Editing a minibinder against ribosome-binding factor A

The target was ribosome-binding factor A from Chloroflexota: MVNEARVRRIGDRIQQELSLVLQRKVADSRLAMVTVTAVDVDRELAYATIYITALGEEDRMNEVLRALEGARGYLRRELAARVRLRSFPQLRFRWDFSQERGARIDELLDMLKSERAGGEGETGEG

The starting binder was a helical protein of 83 residues: SEEEERLFLINLEAALMLFFSHEAKKIKDPELRKRLRSNFKKAYQGFNEILLSGPGVSREEIFEALRELIRQVRRALEEVAAQ

Co-folded model of the target and the binder:
């Protein structure tokens, strides 16, 4: 049984490598502007649950998830080559529903707004 | 460490994408919303190319790209507040 710290590091590594693969090696236009927001790997390394969002209108969810399912075998193969494990987990894709998880995002937003509002001498560029 | 810094930046990028998406949905004018999304897309792609490039990318290049991404998020906030 893999301990919690190692499982978390594996998930973090998969998130990093998948972000690269999606940006550099996938040409499917349906997967443009797709962001991996988290990866949760179970303690048995059987499944890696990959949380996804994308820029666009609300109807992008089904389009993106369908494209990811079509590419699942390819993506697993690419990740297995980059993240060396004795047994690489199967991939599961889930949509990150920002509206339903808005409390965490709202906390980050409040922090960013507070920094800009309270910041003096920040050039902002904007 | 470098690995920890890279993961932090990837997570920050993801949070900025979720935040931008959340704010852009509040924009009532569809042409303005489309324009803001296009501008954010350019900043996002630029940051991704720098962040996920191999060695040789300076910290200054990374922060410049991050500032541009944050600027596009700020613009969305300002437009929501102004409508």
């Amino acid at each position: 049984m893999v301990n919690e710290a190692r499982v978390r590091r594996i998930g973090d590594r998969i998130q990093q490598e998948l972000s690269l693969v999606l940006q550099r090696k996938v040409a499917d236009s349906r997967l443009a502007m797709v962001t991996v927001t988290a990866v949760d790997v179970d303690r048995e390394l059987a499944y890696a649950t990959i949380y996804i969002t994308a820029l666009g209108e609300e109807d992008r969810m089904n389009e993106v998830l369908r494209a990811l399912e079509g590419a699942r075998g390819y993506l697993r193969r690419e990740l297995a080559a980059r993240v060396r494990l004795r047994s690489f987990p199967q991939l599961r894709f889930r949509w990150d529903f920002s509206q339903e998880r808005g409390a965490r995002i709202d906390e980050l937003l409040d922090m960013l707004k507070s920094e800009r509002a309270g910041g003096e001498g920040e050039t902002g560029e904007g | 460490s470098e690995e920890e810094e890279r993961l932090f930046l990837i997570n920050l990028e993801a949070a900025l994408m979720l935040f931008f998406s959340h704010e852009a949905k509040k924009i009532k004018d569809p042409e303005l919303r489309k324009r803001l999304r296009s501008n954010f897309k350019k900043a996002y792609q630029g940051f991704n190319e720098i962040l996920l490039s191999g060695p040789g990318v300076s910290r200054e290049e990374i922060f410049e790209a991050l500032r541009e991404l944050i600027r596009q998020v700020r613009r969305a906030l300002e437009e929501v507040a102004a409508q």

The site centred on the target's strands and loops around Met33, Thr35, Thr37 and Leu55, flanked by helices carrying Gln16, Gln23 and Leu109. The binder's first two helices made most of the contacts. All structures here were computed, and every statement about binding came from a prediction rather than a measurement.

The first variant combined p.Tyr44Ala and p.Arg74Thr. Binder Tyr44, in helix 2, had rested on target Met33 and hydrogen-bonded to Thr35, while binder Arg74, in helix 3, lay against the like-charged target Arg116. Given these edits, the variant was expected to fall short of the running best, the starting design. It could not be placed reliably on the target, and either edit might have been responsible.

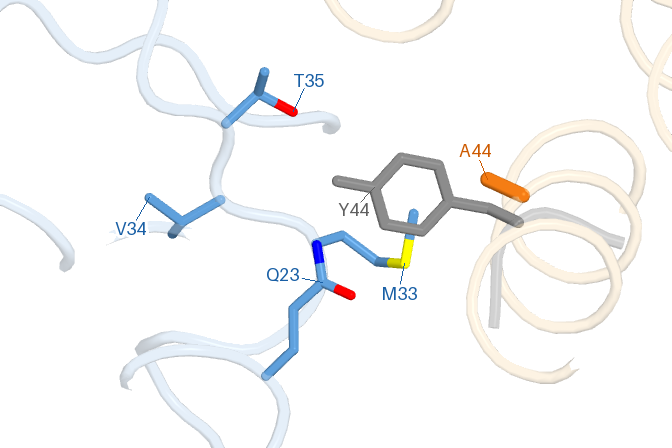
The edit p.Tyr44Ala, with the old side chain gray, the new one orange, and target Gln23, Met33, Val34 and Thr35 blue. The close-ups each come from a single predicted structure, whose polar contacts are dashed; the text follows the consensus of the predictions, so the two can differ.

Next came p.Ala14Leu and p.Lys41Gly. Binder Ala14, in helix 1, had touched target Thr37, and binder Lys41, in helix 2, target Met33. Predicted affinity after these edits was reduced. No dependable binding arrangement emerged: leucine may have crowded the target's strand, or glycine loosened the binder's helix.

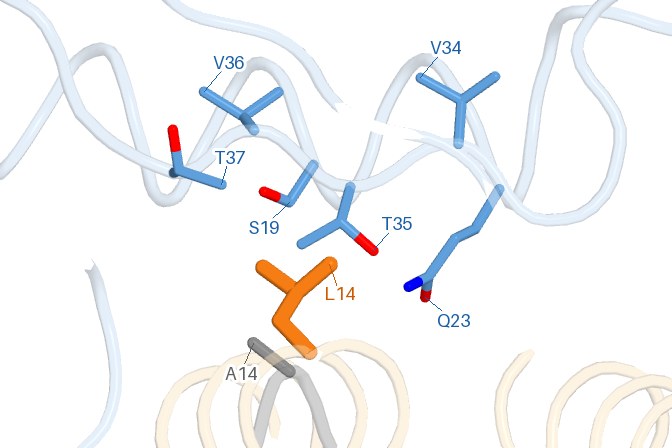
The edit p.Ala14Leu beside target Thr35, Val36 and Thr37.

The single edit p.Tyr44Val replaced the ring lying against target Met33 and Thr35. In silico, it lowered affinity. The binder's placement became uncertain, suggesting that valine, short and unable to hydrogen-bond through its side chain, could not do the work of tyrosine.

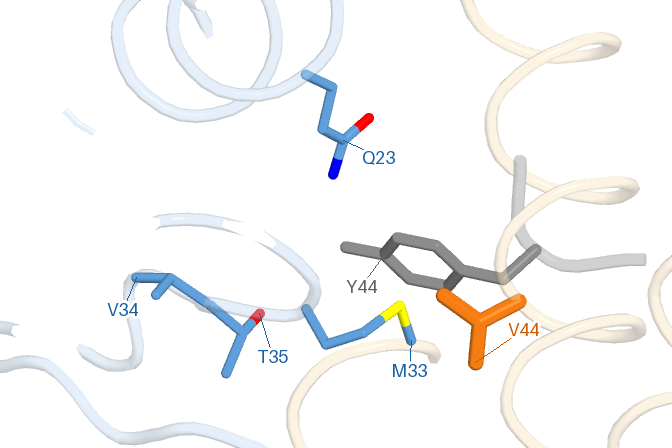
The edit p.Tyr44Val near target Met33, Val34 and Thr35.

In helix 2, p.Ser53Tyr enlarged a residue that only grazed target Arg24. This sequence was predicted to bind about as tightly as the running best. Tyrosine settled against that arginine, but the added contact apparently mattered little, and the edit was not kept.

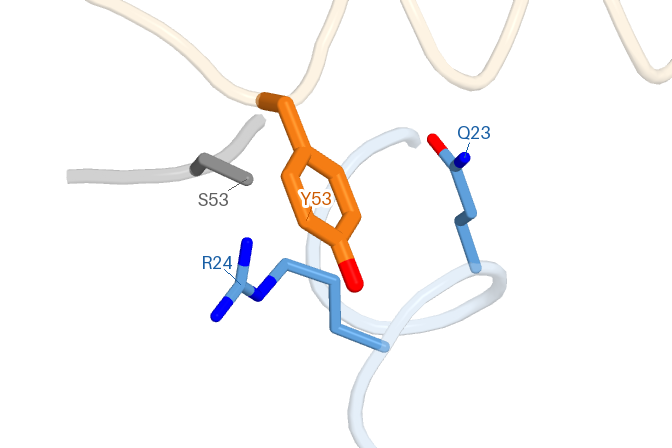
The edit p.Ser53Tyr with target Gln23 and Arg24.

The edits p.Ala14Tyr and p.Met17Thr both fell in helix 1, where alanine had met target Thr37 and methionine had spanned target Met33, Thr35 and Leu55. The variant was expected to trail the running best. It found no convincing position, perhaps because tyrosine needed too much room or threonine left a hydrophobic patch uncovered.

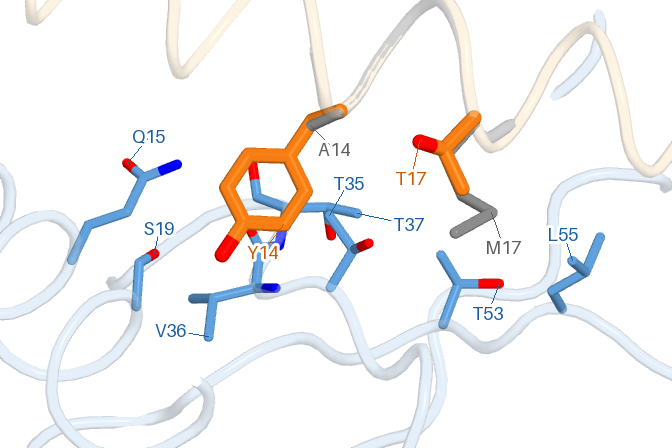
The edits p.Ala14Tyr and p.Met17Thr, laid onto the earlier pose near target Thr35, Thr37 and Leu55.

Another variant carried p.Met17Pro, p.Leu52Trp and p.Arg71Lys. Binder Met17 had covered the same patch, binder Leu52 had leaned on target Leu20 and Gln23, and binder Arg71 had no lasting partner. Computed affinity fell. The modelled complex was too uncertain to interpret. Proline, which disrupts helical hydrogen bonding, was a plausible but unproven cause.

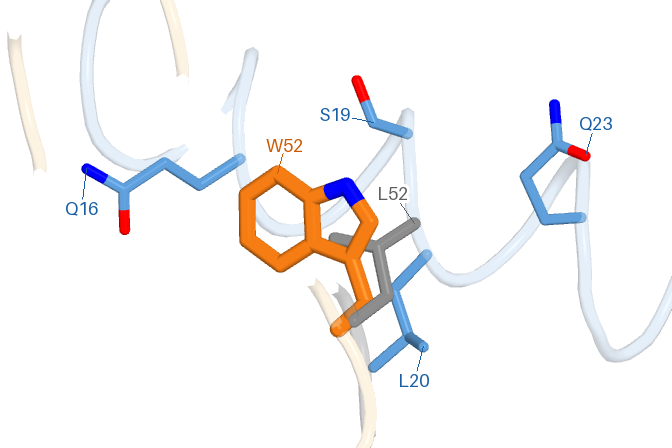
The edit p.Leu52Trp, laid onto the earlier pose near target Ser19, Leu20 and Gln23.

Alone, p.Arg71Trp replaced that unengaged arginine in helix 3. In silico, affinity hardly changed, so the starting design stayed. Tryptophan found no partner either, although the binder shifted, bringing its Leu16 onto target Ile105 and its Leu18 onto target Asp96.

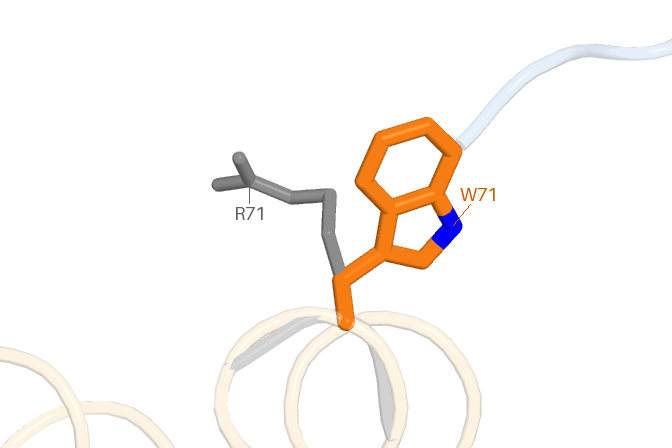
The edit p.Arg71Trp, with the old binder laid onto the new pose and no target residue close enough to draw.

The edit p.Phe19Ser removed a helix 1 ring that had contacted target Leu109. The sequence was predicted to bind more tightly and became the running best. Serine hydrogen-bonded to the backbone of target Gly102. Binder Met17, Leu18 and Arg37 gained packing against target Thr53, Asp96 and Glu57 respectively, and binder Arg74 lost its close approach to the charge of target Arg116. The smaller residue may have let the wider interface settle.

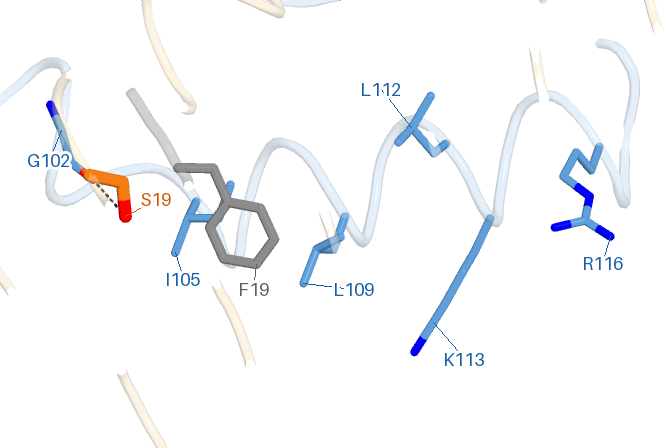
The edit p.Phe19Ser among target Gly102, Ile105 and Leu109.

Onto that design went p.Ala15Asn, p.Lys41Gly and p.Leu52Phe. The alanine had brushed target Arg101 and Gly102, the lysine had lain on target Met33, and the leucine had contacted target Leu20, Gln23 and Arg24. The variant was expected to surpass the running best by a wide margin, and all three edits were carried forward. Binder Phe52 reached target Ser19 as well as Leu20 and Gln23, keeping a backbone hydrogen bond to target Arg24, while binder Asn15 and Gly41 made only glancing contacts. A broad ring covering the target's helix was a reasonable explanation, though no edit was isolated. Tolerance of glycine here also cast suspicion on its earlier companion, p.Ala14Leu.

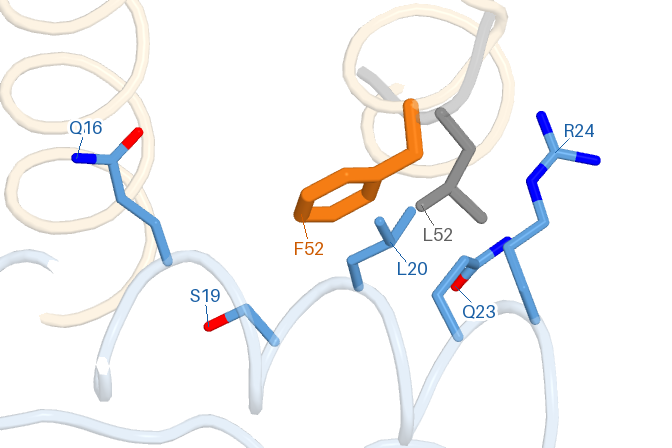
The edit p.Leu52Phe beside target Ser19, Leu20, Gln23 and Arg24.

Helix 1 then received p.Leu16Thr, p.Leu18Met and p.Ser19Phe. Binder Leu16 had touched target Leu108, and binder Leu18 had nestled among target Thr37, Thr53, Asp96 and Arg101. Binder Ser19 by now lacked a persistent contact. Predicted affinity was reduced. Methionine added target Ser98 and phenylalanine covered target Gly102 through Ile105, but threonine scarcely reached target Leu108, and binder Leu12, Met17 and His22 lost contacts. Weaker hydrophobic packing may have outweighed the additions.

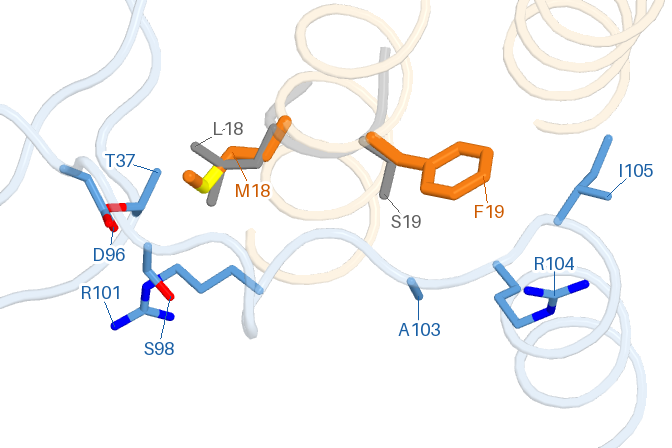
The edits p.Leu18Met and p.Ser19Phe near target Thr37, Asp96, Arg101 and Ile105.

The following variant joined p.Glu3Gln, p.Ser19Phe and p.Tyr44Trp. The glutamate had skimmed target Gln16, the serine was unengaged, and the tyrosine had rested on target Met33, hydrogen-bonding to Thr35 and the Val34 backbone. In silico, affinity stayed about level, and nothing was kept. Glutamine remained peripheral, phenylalanine met target Gly102 and Ile105, and tryptophan lay on target Met33 and Val34 without either hydrogen bond. Gains and losses may have cancelled.

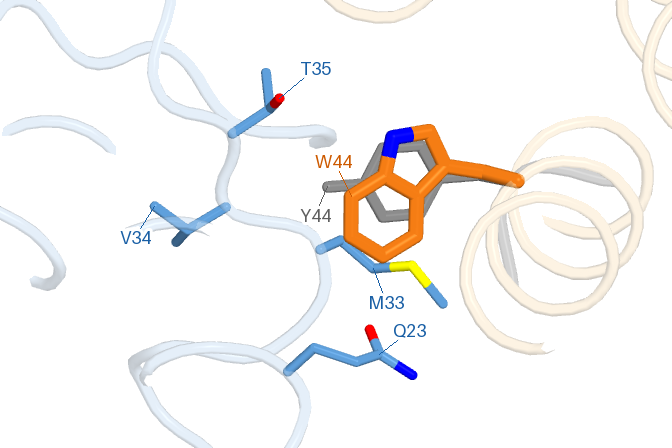
The edit p.Tyr44Trp with target Met33, Val34 and Thr35.

Then p.Tyr44Trp was paired with p.Ser21Asn. The tyrosine held the contacts just described, and the serine, in helix 1, just reached target Ala54. This sequence bound more tightly in the prediction and became the running best. Asparagine hydrogen-bonded to the backbone of target Ala54, while tryptophan covered target Met33 and this time bonded to Thr35. Asparagine's longer reach may have helped, but the gain belonged to the pair.

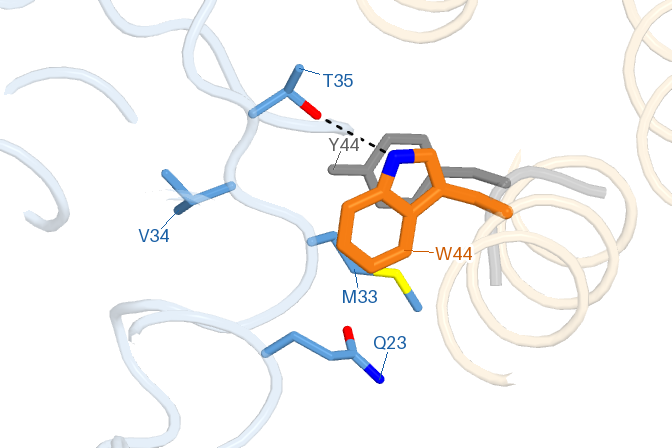
The edit p.Tyr44Trp in this variant, near target Gln23, Met33 and Thr35.

The edits p.Phe20Tyr and p.Arg74Glu altered a helix 1 ring on target Leu55 and an arginine that no longer had a regular partner. The variant was expected to roughly equal the running best and was set aside. Tyrosine kept the ring's contact, and glutamate only brushed target Lys113, probably too lightly for the opposite charges to matter.

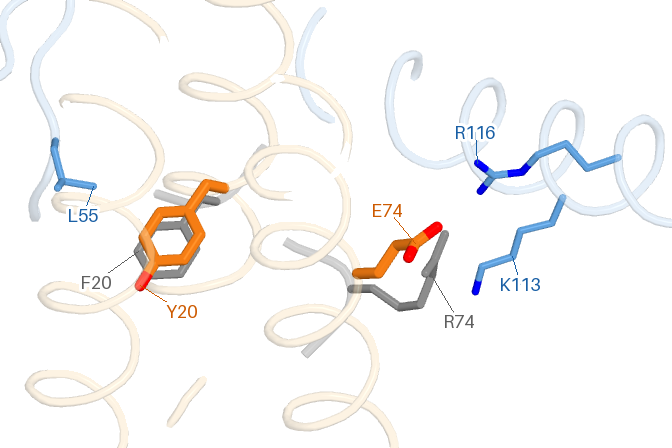
The edits p.Arg74Glu and p.Phe20Tyr with target Leu55, Lys113 and Arg116.

By itself, p.Leu18Met exchanged the leucine among target Thr37, Thr53, Asp96 and Arg101. Computed affinity was essentially unchanged, and leucine stayed. Methionine retained those neighbours and added target Ser98, so either hydrophobic side chain seemed to fill the space.

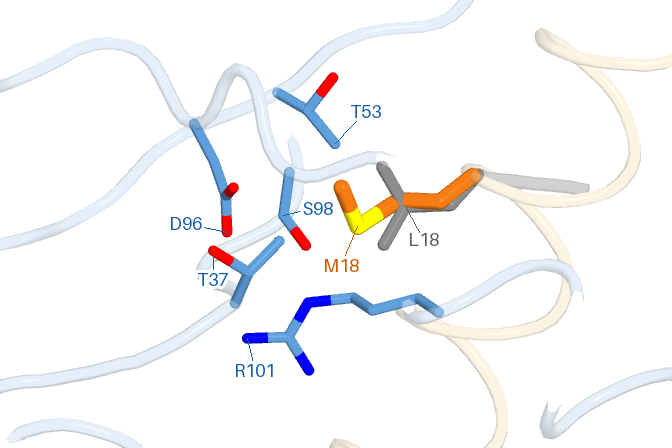
The edit p.Leu18Met among target Thr37, Thr53, Asp96, Ser98 and Arg101.

Also tested alone, p.Ser19Phe replaced a serine now resting on target Ile105. In silico, it did not appreciably alter affinity, and serine was retained. The ring contacted target Gly102, Ile105, Asp106 and Leu109. Serine's earlier advantage therefore seemed to depend on the surrounding design. With p.Leu18Met also neutral, p.Leu16Thr became the likeliest cause of the loss when the three came together, although the background had since changed.

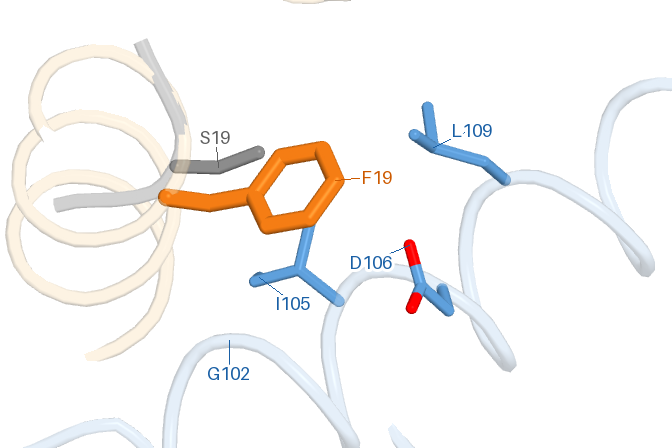
The edit p.Ser19Phe beside target Gly102, Ile105, Asp106 and Leu109.

Early in helix 1, p.Arg6His changed a residue in faint contact with target Gln16. The sequence was modelled to bind with similar tightness and was not adopted. Histidine made equally little contact, as suited a position at the rim.

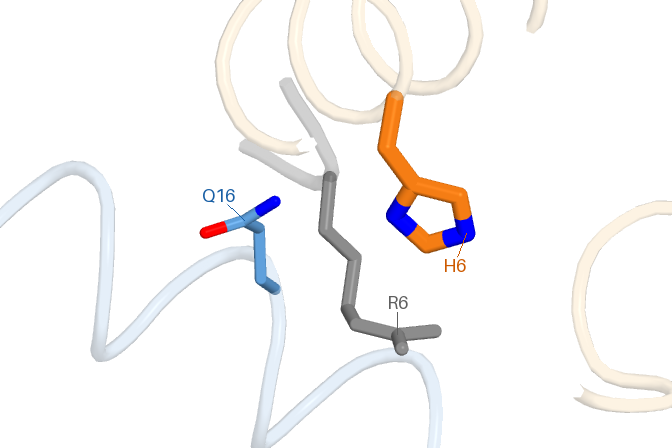
The edit p.Arg6His near target Gln16.

A further variant combined p.Glu3Leu and p.Phe52Val. Binder Glu3 now formed a salt bridge with target Arg13 and a backbone hydrogen bond to Gln16, while binder Phe52 covered target Ser19, Leu20 and Gln23. The variant was expected to fall short of the running best. Leucine touched target Gln16 but made neither polar interaction, and valine gained packing on target Arg24 but no longer reached target Ser19. Either loss could have explained the decline.

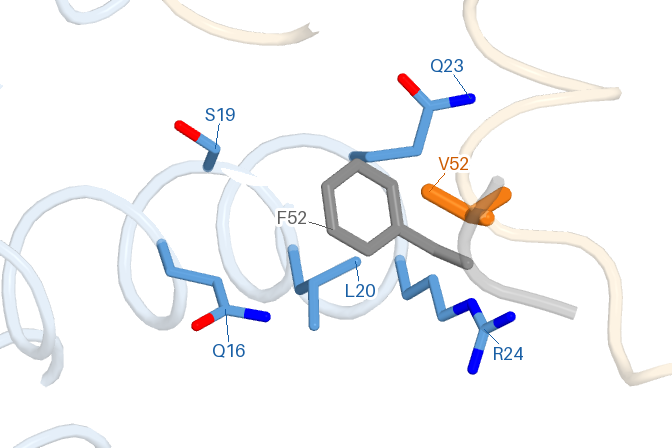
The edit p.Phe52Val with target Ser19, Leu20, Gln23 and Arg24.

The best design overall, predicted to bind far better than the start and with a confidently modelled interface, carried p.Ala15Asn, p.Phe19Ser, p.Ser21Asn, p.Lys41Gly, p.Tyr44Trp and p.Leu52Phe: SEEEERLFLINLEANLMLSFNHEAKKIKDPELRKRLRSNFGKAWQGFNEILFSGPGVSREEIFEALRELIRQVRRALEEVAAQ

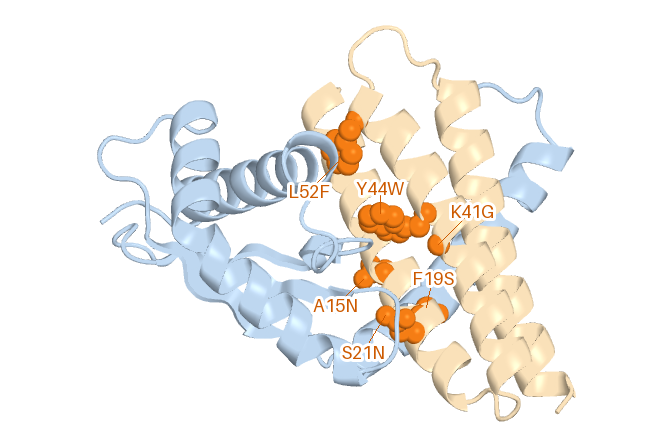
The final complex, with the target pale blue, the binder pale orange and side chains differing from the start as orange spheres.

The predictions favored a binder with a large, hydrogen-bonding aromatic at position 44, against target Met33 and Thr35, and phenylalanine at 52, against target Leu20 and Gln23. They favored hydrophobic side chains along helix 1: position 16 facing target Ile105, 18 on target Thr37 and Thr53, and 17 and 20 on target Leu55. Around these, binder Asn21 bonded to the target backbone, binder Glu3 paired with target Arg13, and binder Arg33 and Arg37 with target Glu57. The predictions disfavored a small residue at 44 and, judging only from combined edits, bulk at 14, threonine at 16 or 17, proline at 17, and leucine at 3 with valine at 52. Extra aromatic contact at 19 or 53 brought no predicted gain.